# A nanobody against a GNAT family N-acetyltransferase

The nanobody covers a patch of strand, loop and helix on a GNAT family N-acetyltransferase from Carnobacteriaceae, where greasy side chains lie among charged ones. The structures and binding changes described here come from computation, and none has been observed in an experiment.

Target: MEFVKKGNSFVYEVDGQLLGEITYAFVKDNVIDVNHTYVSETLRGQGIAKKLVDTVVAYAKEEQLKIIPTCPYVVALFEKDDVYQEIMFKQ

Starting nanobody: QVQLVESGGGLVQAGGSLRLSCAASGYTFSIPAMGWYRQAPGKERELVAGIWRKLDLIYYADSVKGRFTISRDNAKNTVYLQMNSLKPEDTAVYYCAAADAESRGDSYWGQGTQVTVSS

Structure prediction before any mutation:
Amino acid sequence: MEFVKKGNSFVYEVDGQLLGEITYAFVKDNVIDVNHTYVSETLRGQGIAKKLVDTVVAYAKEEQLKIIPTCPYVVALFEKDDVYQEIMFKQ
Amino acid sequence: QVQLVESGGGLVQAGGSLRLSCAASGYTFSIPAMGWYRQAPGKERELVAGIWRKLDLIYYADSVKGRFTISRDNAKNTVYLQMNSLKPEDTAVYYCAAADAESRGDSYWGQGTQVTVSS
């Protein structure tokens, strides 16, 4: 499964149909808020949303960014799993 | 279903203060994250301040840090934005948002409250 970067989004498309998306926006020079996640109903229950989050987390690590979780799914995931504490913005 | 009601907006002279409130109503529970966004005419919406319950995080945009204070009353599921030393550049519609895991991907949003700062 491959997610393609399009602007400030990582997307999963098959045959021209958008099936998954995660979107971020810069709020400071080195800080992004992850504010949108979408997974098609046909793919729900397959862990795609977490894979999208892990993709943007890997990107943030590579680009030396920190993340503010503002999308409800990302807030819940960061609360549940301590592995994301390193990438989370601390003010 | 959660509903958010903002209040406290209005017209104020530069240097003045306003206090915004956002009350969440609906099913009784603790909301993990609440915050304020603003949108000025012709500009994109920006995150102004946020408060996260379990992540131990409070965020302020650089343009408001030191002047604005976010706080929450967990018993009432209410968040406040104290805005001091207001500038004409703070003029915008201010929106309350609440991120809750049960919302299935999107935050809940209020209707917005206008803040106008005259010089």

Residues are numbered sequentially along each chain, not by an antibody scheme. At the start, the binder's CDR2 loop makes most of the contacts, reaching from target V27 and K28 across I68 and F89 to the helix bearing V75 and E79. Each mutant changes the binder and is compared with the running best, initially the starting nanobody.

## The CDR2 face

Q: Binder L57, in CDR2, rests against target F89. What does L57I do?

A: Computed binding goes down, and leucine stays. The isoleucine meets target M88 instead of F89, while binder R104 picks up a contact with target R44. The two side chains are equally large and greasy, so the earlier branching of isoleucine probably fits less well here.

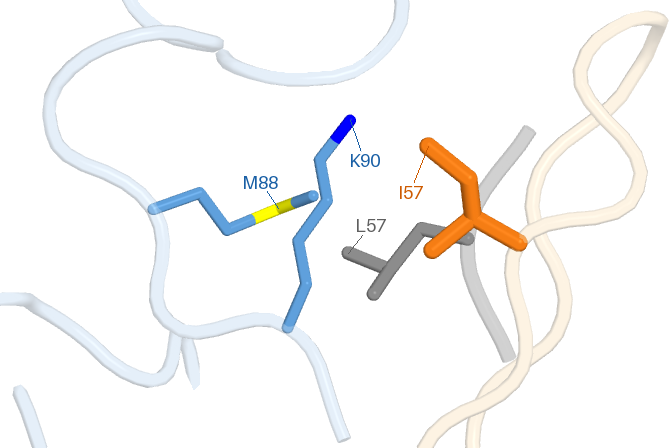
L57I near target M88 and K90, with the old binder laid onto the new pose; in the close-ups the old side chain is gray, the new one orange and target residues blue. Each close-up shows one of several predicted models, with close polar atoms joined by dashes; the discussion ignores those that don't recur across predictions.

Q: W52, also in CDR2, packs against target I68 and V75 and hydrogen-bonds to the backbone of P69. How does W52M fare?

A: It ranks worse and is dropped. Methionine touches target P69, V75, E79 and M88 but makes no hydrogen bond. The pose shifts: binder Y37 and L47 reach target T70, while binder L55 leaves target F78 and binder Y59 leaves target V27 and K28. A flexible chain seems a poor stand-in for a flat ring that can donate a hydrogen bond.

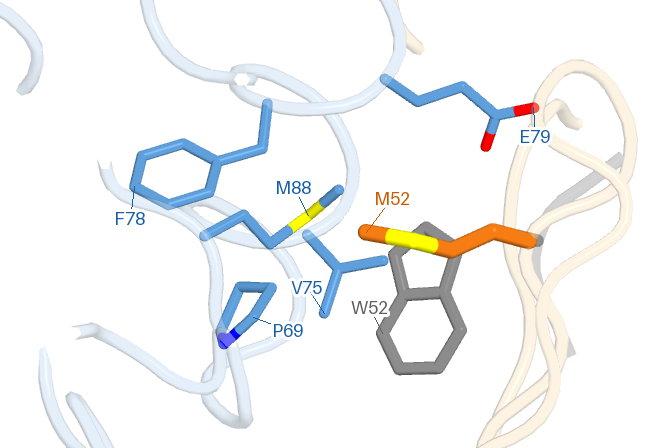
W52M with target P69, V75, F78, E79 and M88, the old binder laid onto the new pose.

Q: Y59 in CDR2 spans target V27, K28, I68 and F89. What happens with Y59G?

A: The mutant is far less likely to bind, by the model, which cannot settle on a placement for it. Glycine leaves no side chain to cover this largely hydrophobic patch and may also loosen the backbone. Tyrosine stays.

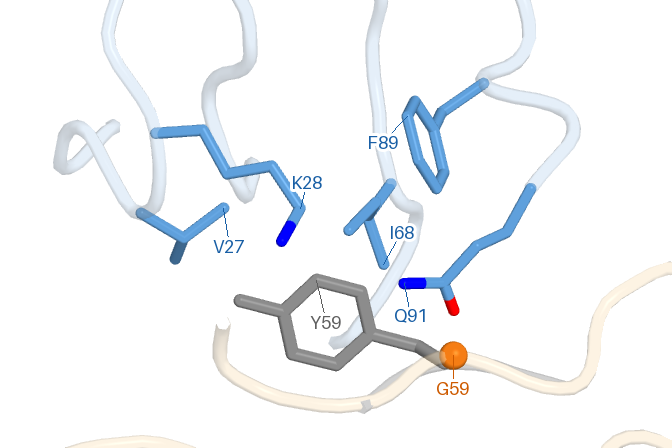
Y59G laid onto the earlier pose, with target V27, K28, I68 and F89.

## CDR3 and the tip of CDR2

Q: Binder D100, in CDR3, only grazes target P72. Does D100E matter?

A: Computed binding goes up, and this becomes the running best. The glutamate itself still hardly reaches P72. Elsewhere, binder Y37 gains a hydrogen bond to target D33, and binder S103 and R104 settle against target P72 and R44, respectively. With the charge unchanged, the extra length may act indirectly, by altering how CDR3 sits.

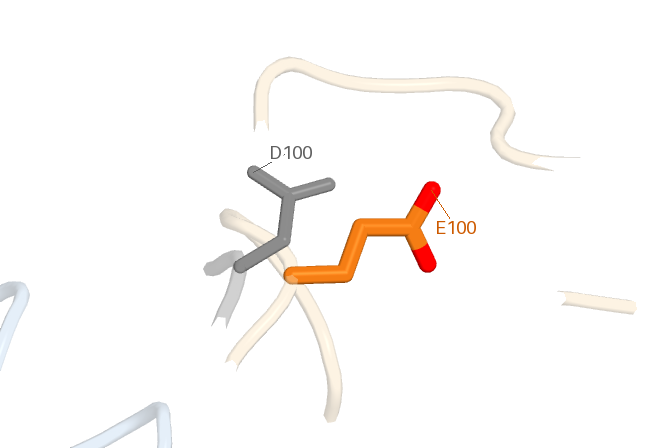
D100E, with no target residue close enough to be drawn.

Q: L55 in CDR2 nestles among target F78, E79 and M88. What comes of L55Y?

A: The result is a much poorer predicted binder with no reliable pose, so it is set aside. Tyrosine's hydroxyl might be badly placed in this mostly greasy site, but without a dependable structure that is a guess.

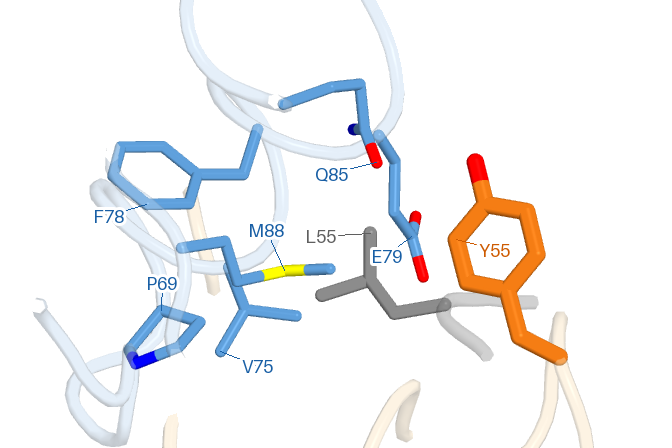
L55Y laid onto the earlier pose, with target P69, V75, F78, E79 and M88.

Q: S107 in CDR3 hydrogen-bonds to the backbone of target T70. How does S107W compare?

A: It ranks far worse and is not kept. The hydrogen bond survives, and the tryptophan adds packing against T70, so the contacts do not explain the drop. A rigid aromatic ring may be awkward to accommodate here.

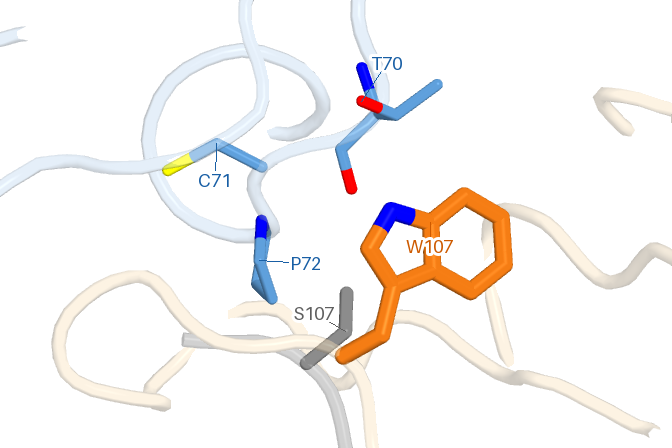
S107W beside target T70, C71 and P72.

Q: R104 in CDR3 lies against target R44, putting two positive charges close together. What is the effect of R104Y?

A: Computed binding falls sharply, no convincing pose emerges, and arginine stays. Arginines can stack despite their like charges, and this one may also help shape CDR3. An apparent repulsion is not enough reason to replace a residue.

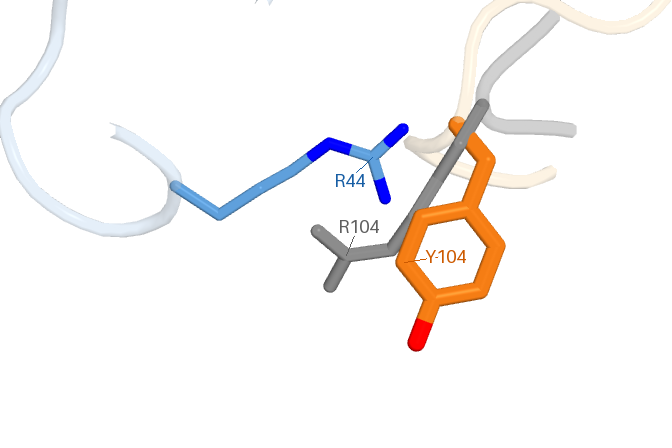
R104Y laid onto the earlier pose, beside target R44.

## Position 59 and the CDR3 backbone

Q: Y59Q puts an amide where the binder's ring covers target V27, K28, I68 and F89. How does it rank?

A: Far worse, so it is discarded. The nanobody adopts a different pose, in which glutamine merely brushes target I68, P69 and T70. The ring's broad surface may be what holds the original arrangement.

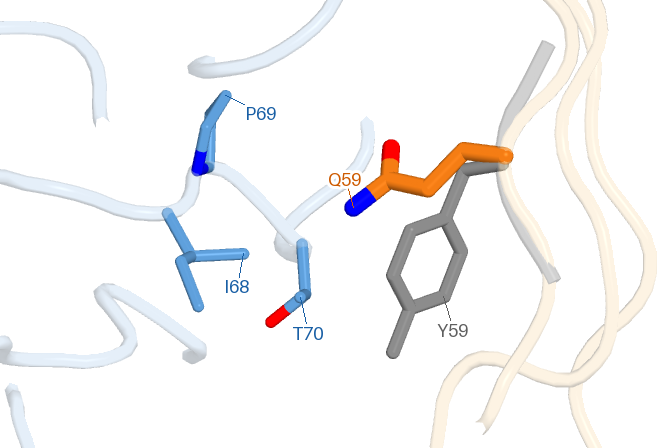
Y59Q with target I68, P69 and T70, the old binder laid onto the new pose.

Q: G105 in CDR3 is only just in contact with target P72. What does G105S change?

A: Computed binding is about level, and glycine is retained. Serine is just as marginal to P72. Binder Y37 loses its hydrogen bond to target D33, and binder D106 its packing on target H36, suggesting that neither contact is decisive.

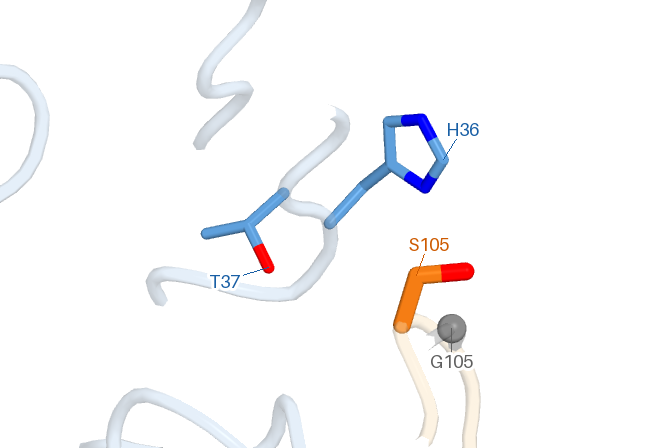
G105S near target H36 and T37.

Q: What about Y59K, which offers a long, charged chain to target V27, K28, I68 and F89 in place of the ring?

A: By the model, this mutant is much less likely to bind, and its placement is uncertain. Lysine lacks a flat face and would bring positive charge near target K28, either of which could hurt. Tyrosine remains.

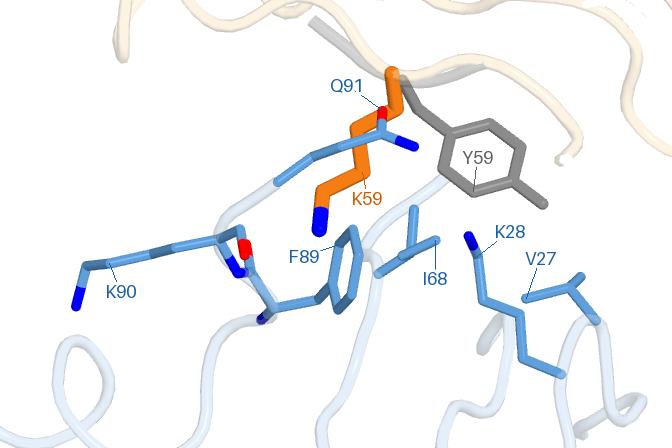
Y59K laid onto the earlier pose, with target V27, K28, I68 and F89.

## The target helix and the loop at T70

Q: Binder P32, in CDR1, touches target V75. What follows from P32L?

A: This is a better predicted binder, and the running best now carries P32L+D100E. Leucine covers both V75 and A76 on the target helix, while binder A33 gives up its contact with V75. Binder R53 also forms a salt bridge with target E79. Longer hydrophobic reach and release from proline's backbone constraint could both contribute.

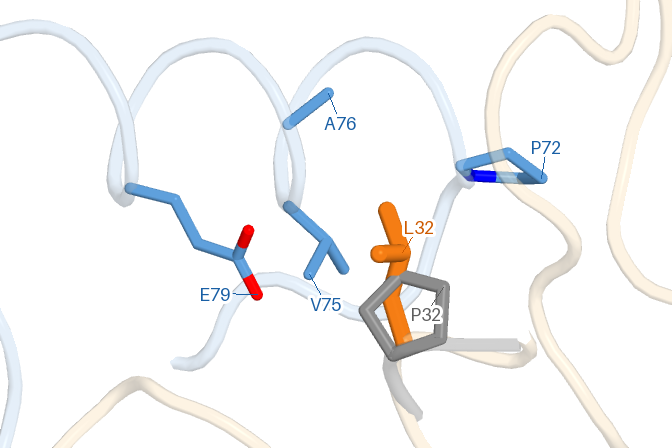
P32L with target P72, V75, A76 and E79.

Q: A99 in CDR3 sits against target P72. How does A99K turn out?

A: It ranks worse, and alanine stays. Lysine lies on target T70 instead. Binder L57 and Y60 gain contacts, but those made by binder Y37, S103 and R104 with target D33, P72 and R44 disappear. The long side chain probably disturbs the seating of CDR3.

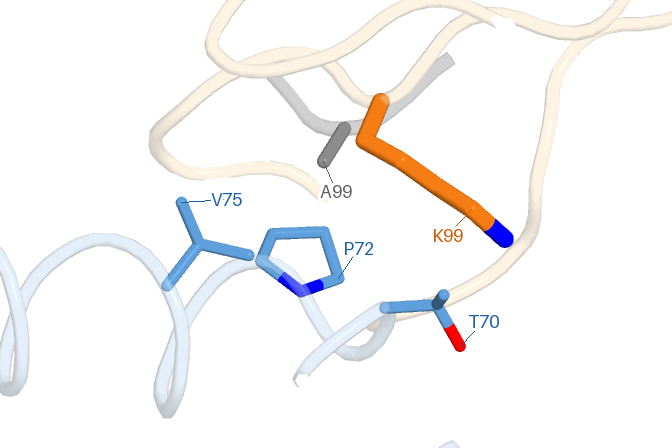
A99K with target T70, P72 and V75.

Q: S107R replaces the CDR3 serine that hydrogen-bonds to the backbone of target T70. What is the result?

A: Computed binding goes up, and S107R joins the running best. Arginine hydrogen-bonds to T70 and packs against both T70 and P72. Binder Y59 and Y60 gain hydrogen bonds to target V27 and K28, although the Y37 bond to target D33 and the D106 packing on target H36 are lost. A flexible chain with a polar tip seems able to follow this surface in a way tryptophan cannot.

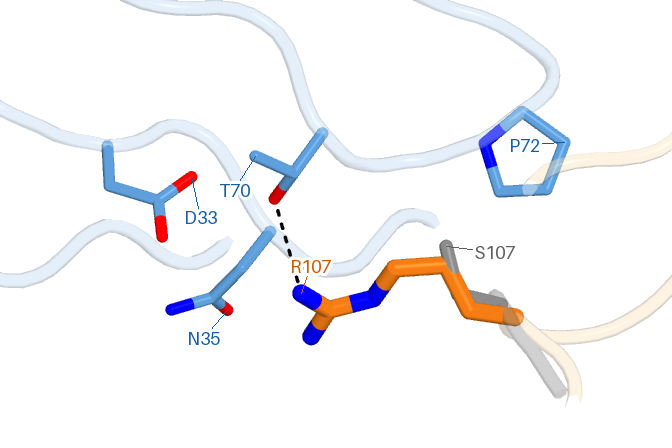
S107R with target D33, N35, T70 and P72.

## The contacts around target I68 to T70

Q: In the running best, binder W52 hydrogen-bonds to the backbone of target P69 and packs against P69 and V75. What does W52L do?

A: The mutant ranks far worse and is dropped. Leucine touches only P69, without the hydrogen bond. Binder A33, Y37 and L47 gain contacts, but the bonds from binder Y59 and Y60 to target V27 and K28 break. As with methionine, hydrophobicity alone apparently cannot replace the indole ring.

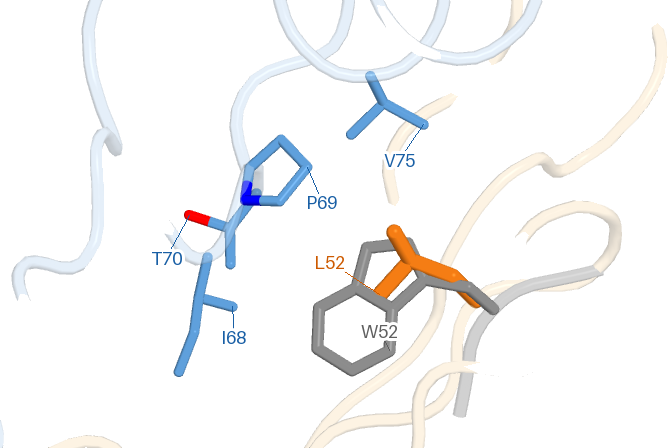
W52L with target I68, P69, T70 and V75.

Q: Binder R107 hydrogen-bonds to target T70 and lies against T70 and P72. Does R107K make a difference?

A: The ranking hardly moves, and arginine is kept. Lysine preserves both interactions with T70 but loses P72, and binder D106 no longer hydrogen-bonds to target H36. What the two side chains share, a long flexible stem and a positive tip, seems to be enough.

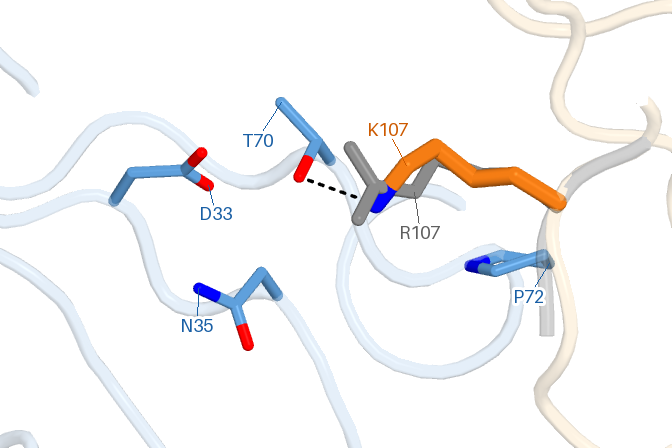
R107K with target D33, N35, T70 and P72.

Q: Binder Y59 now hydrogen-bonds to the backbone of target V27 as well as covering V27, K28, I68 and F89. How does Y59N fare?

A: It is a poorer predicted binder, so tyrosine stays. Asparagine touches target I68, F89 and Q91 but not V27 or K28. Binder L57 moves from target F89 to K90, and binder Y60 loses its bond to target K28. The drop is milder than for the other substitutions here, though those were made on earlier designs. All point to a need for the ring's breadth.

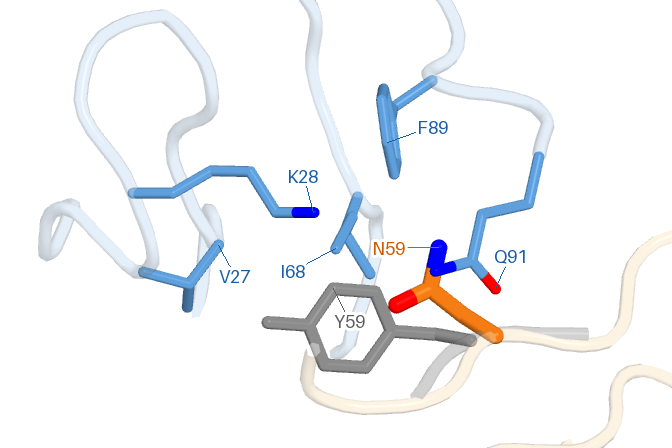
Y59N with target V27, K28, I68, F89 and Q91.

Q: Binder L55 now contacts target P69, F78, E79 and M88. What happens with L55W?

A: Computed binding is essentially unchanged, and leucine is retained. Tryptophan keeps all those contacts and adds target V75. Binder K54 gains a hydrogen bond to the backbone of target E79, while binder D106 loses its bond to target H36. The site evidently has room for a large ring, so size alone is unlikely to explain the result with tyrosine.

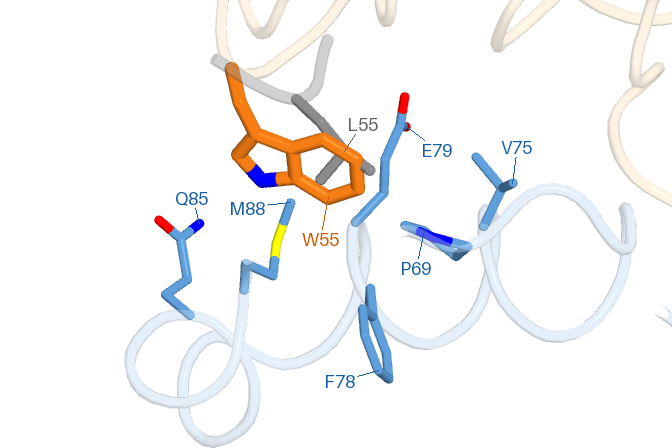
L55W with target P69, V75, F78, E79 and M88.

## What the target wants from a binder

The best design overall carries P32L+D100E+S107R. It ranks far better than the starting nanobody, and its interface is predicted with confidence.

Final nanobody: QVQLVESGGGLVQAGGSLRLSCAASGYTFSILAMGWYRQAPGKERELVAGIWRKLDLIYYADSVKGRFTISRDNAKNTVYLQMNSLKPEDTAVYYCAAAEAESRGDRYWGQGTQVTVSS

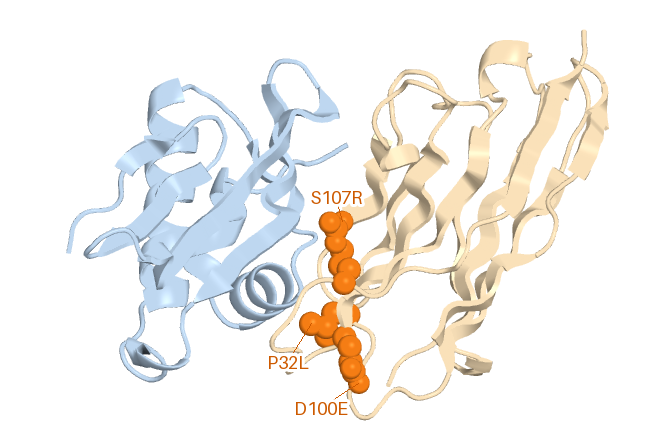
The whole final complex, with the target pale blue, the binder pale orange and the side chains that differ from the start as orange spheres.

The predictions favor an interface anchored by two aromatic residues in CDR2. Binder W52 covers target P69 and V75 and bonds to the P69 backbone, while binder Y59 spans target V27, K28, I68 and F89. Between them, leucine is preferred to isoleucine at binder position 57, and leucine or tryptophan suits position 55, against target F78 and M88. Binder R53 and D62 flank this core with salt bridges to target E79 and K28, though neither is tested by substitution.

Around the core, the model favors leucine at binder position 32 for the target helix, a small alanine at 99 against target P72, and arginine or lysine at 107 against target T70. Glutamate is preferred to aspartate at binder position 100, probably for indirect reasons, and 105 accepts glycine or serine.

The predictions argue against aliphatic replacements for W52, glycine or nonaromatic polar residues at 59, lysine at 99, tyrosine at 55 or 104, and tryptophan at 107. Extra contacts alone are no guarantee of better computed binding: the favored side chains match the local shape of the target and leave the CDR2 anchors in place.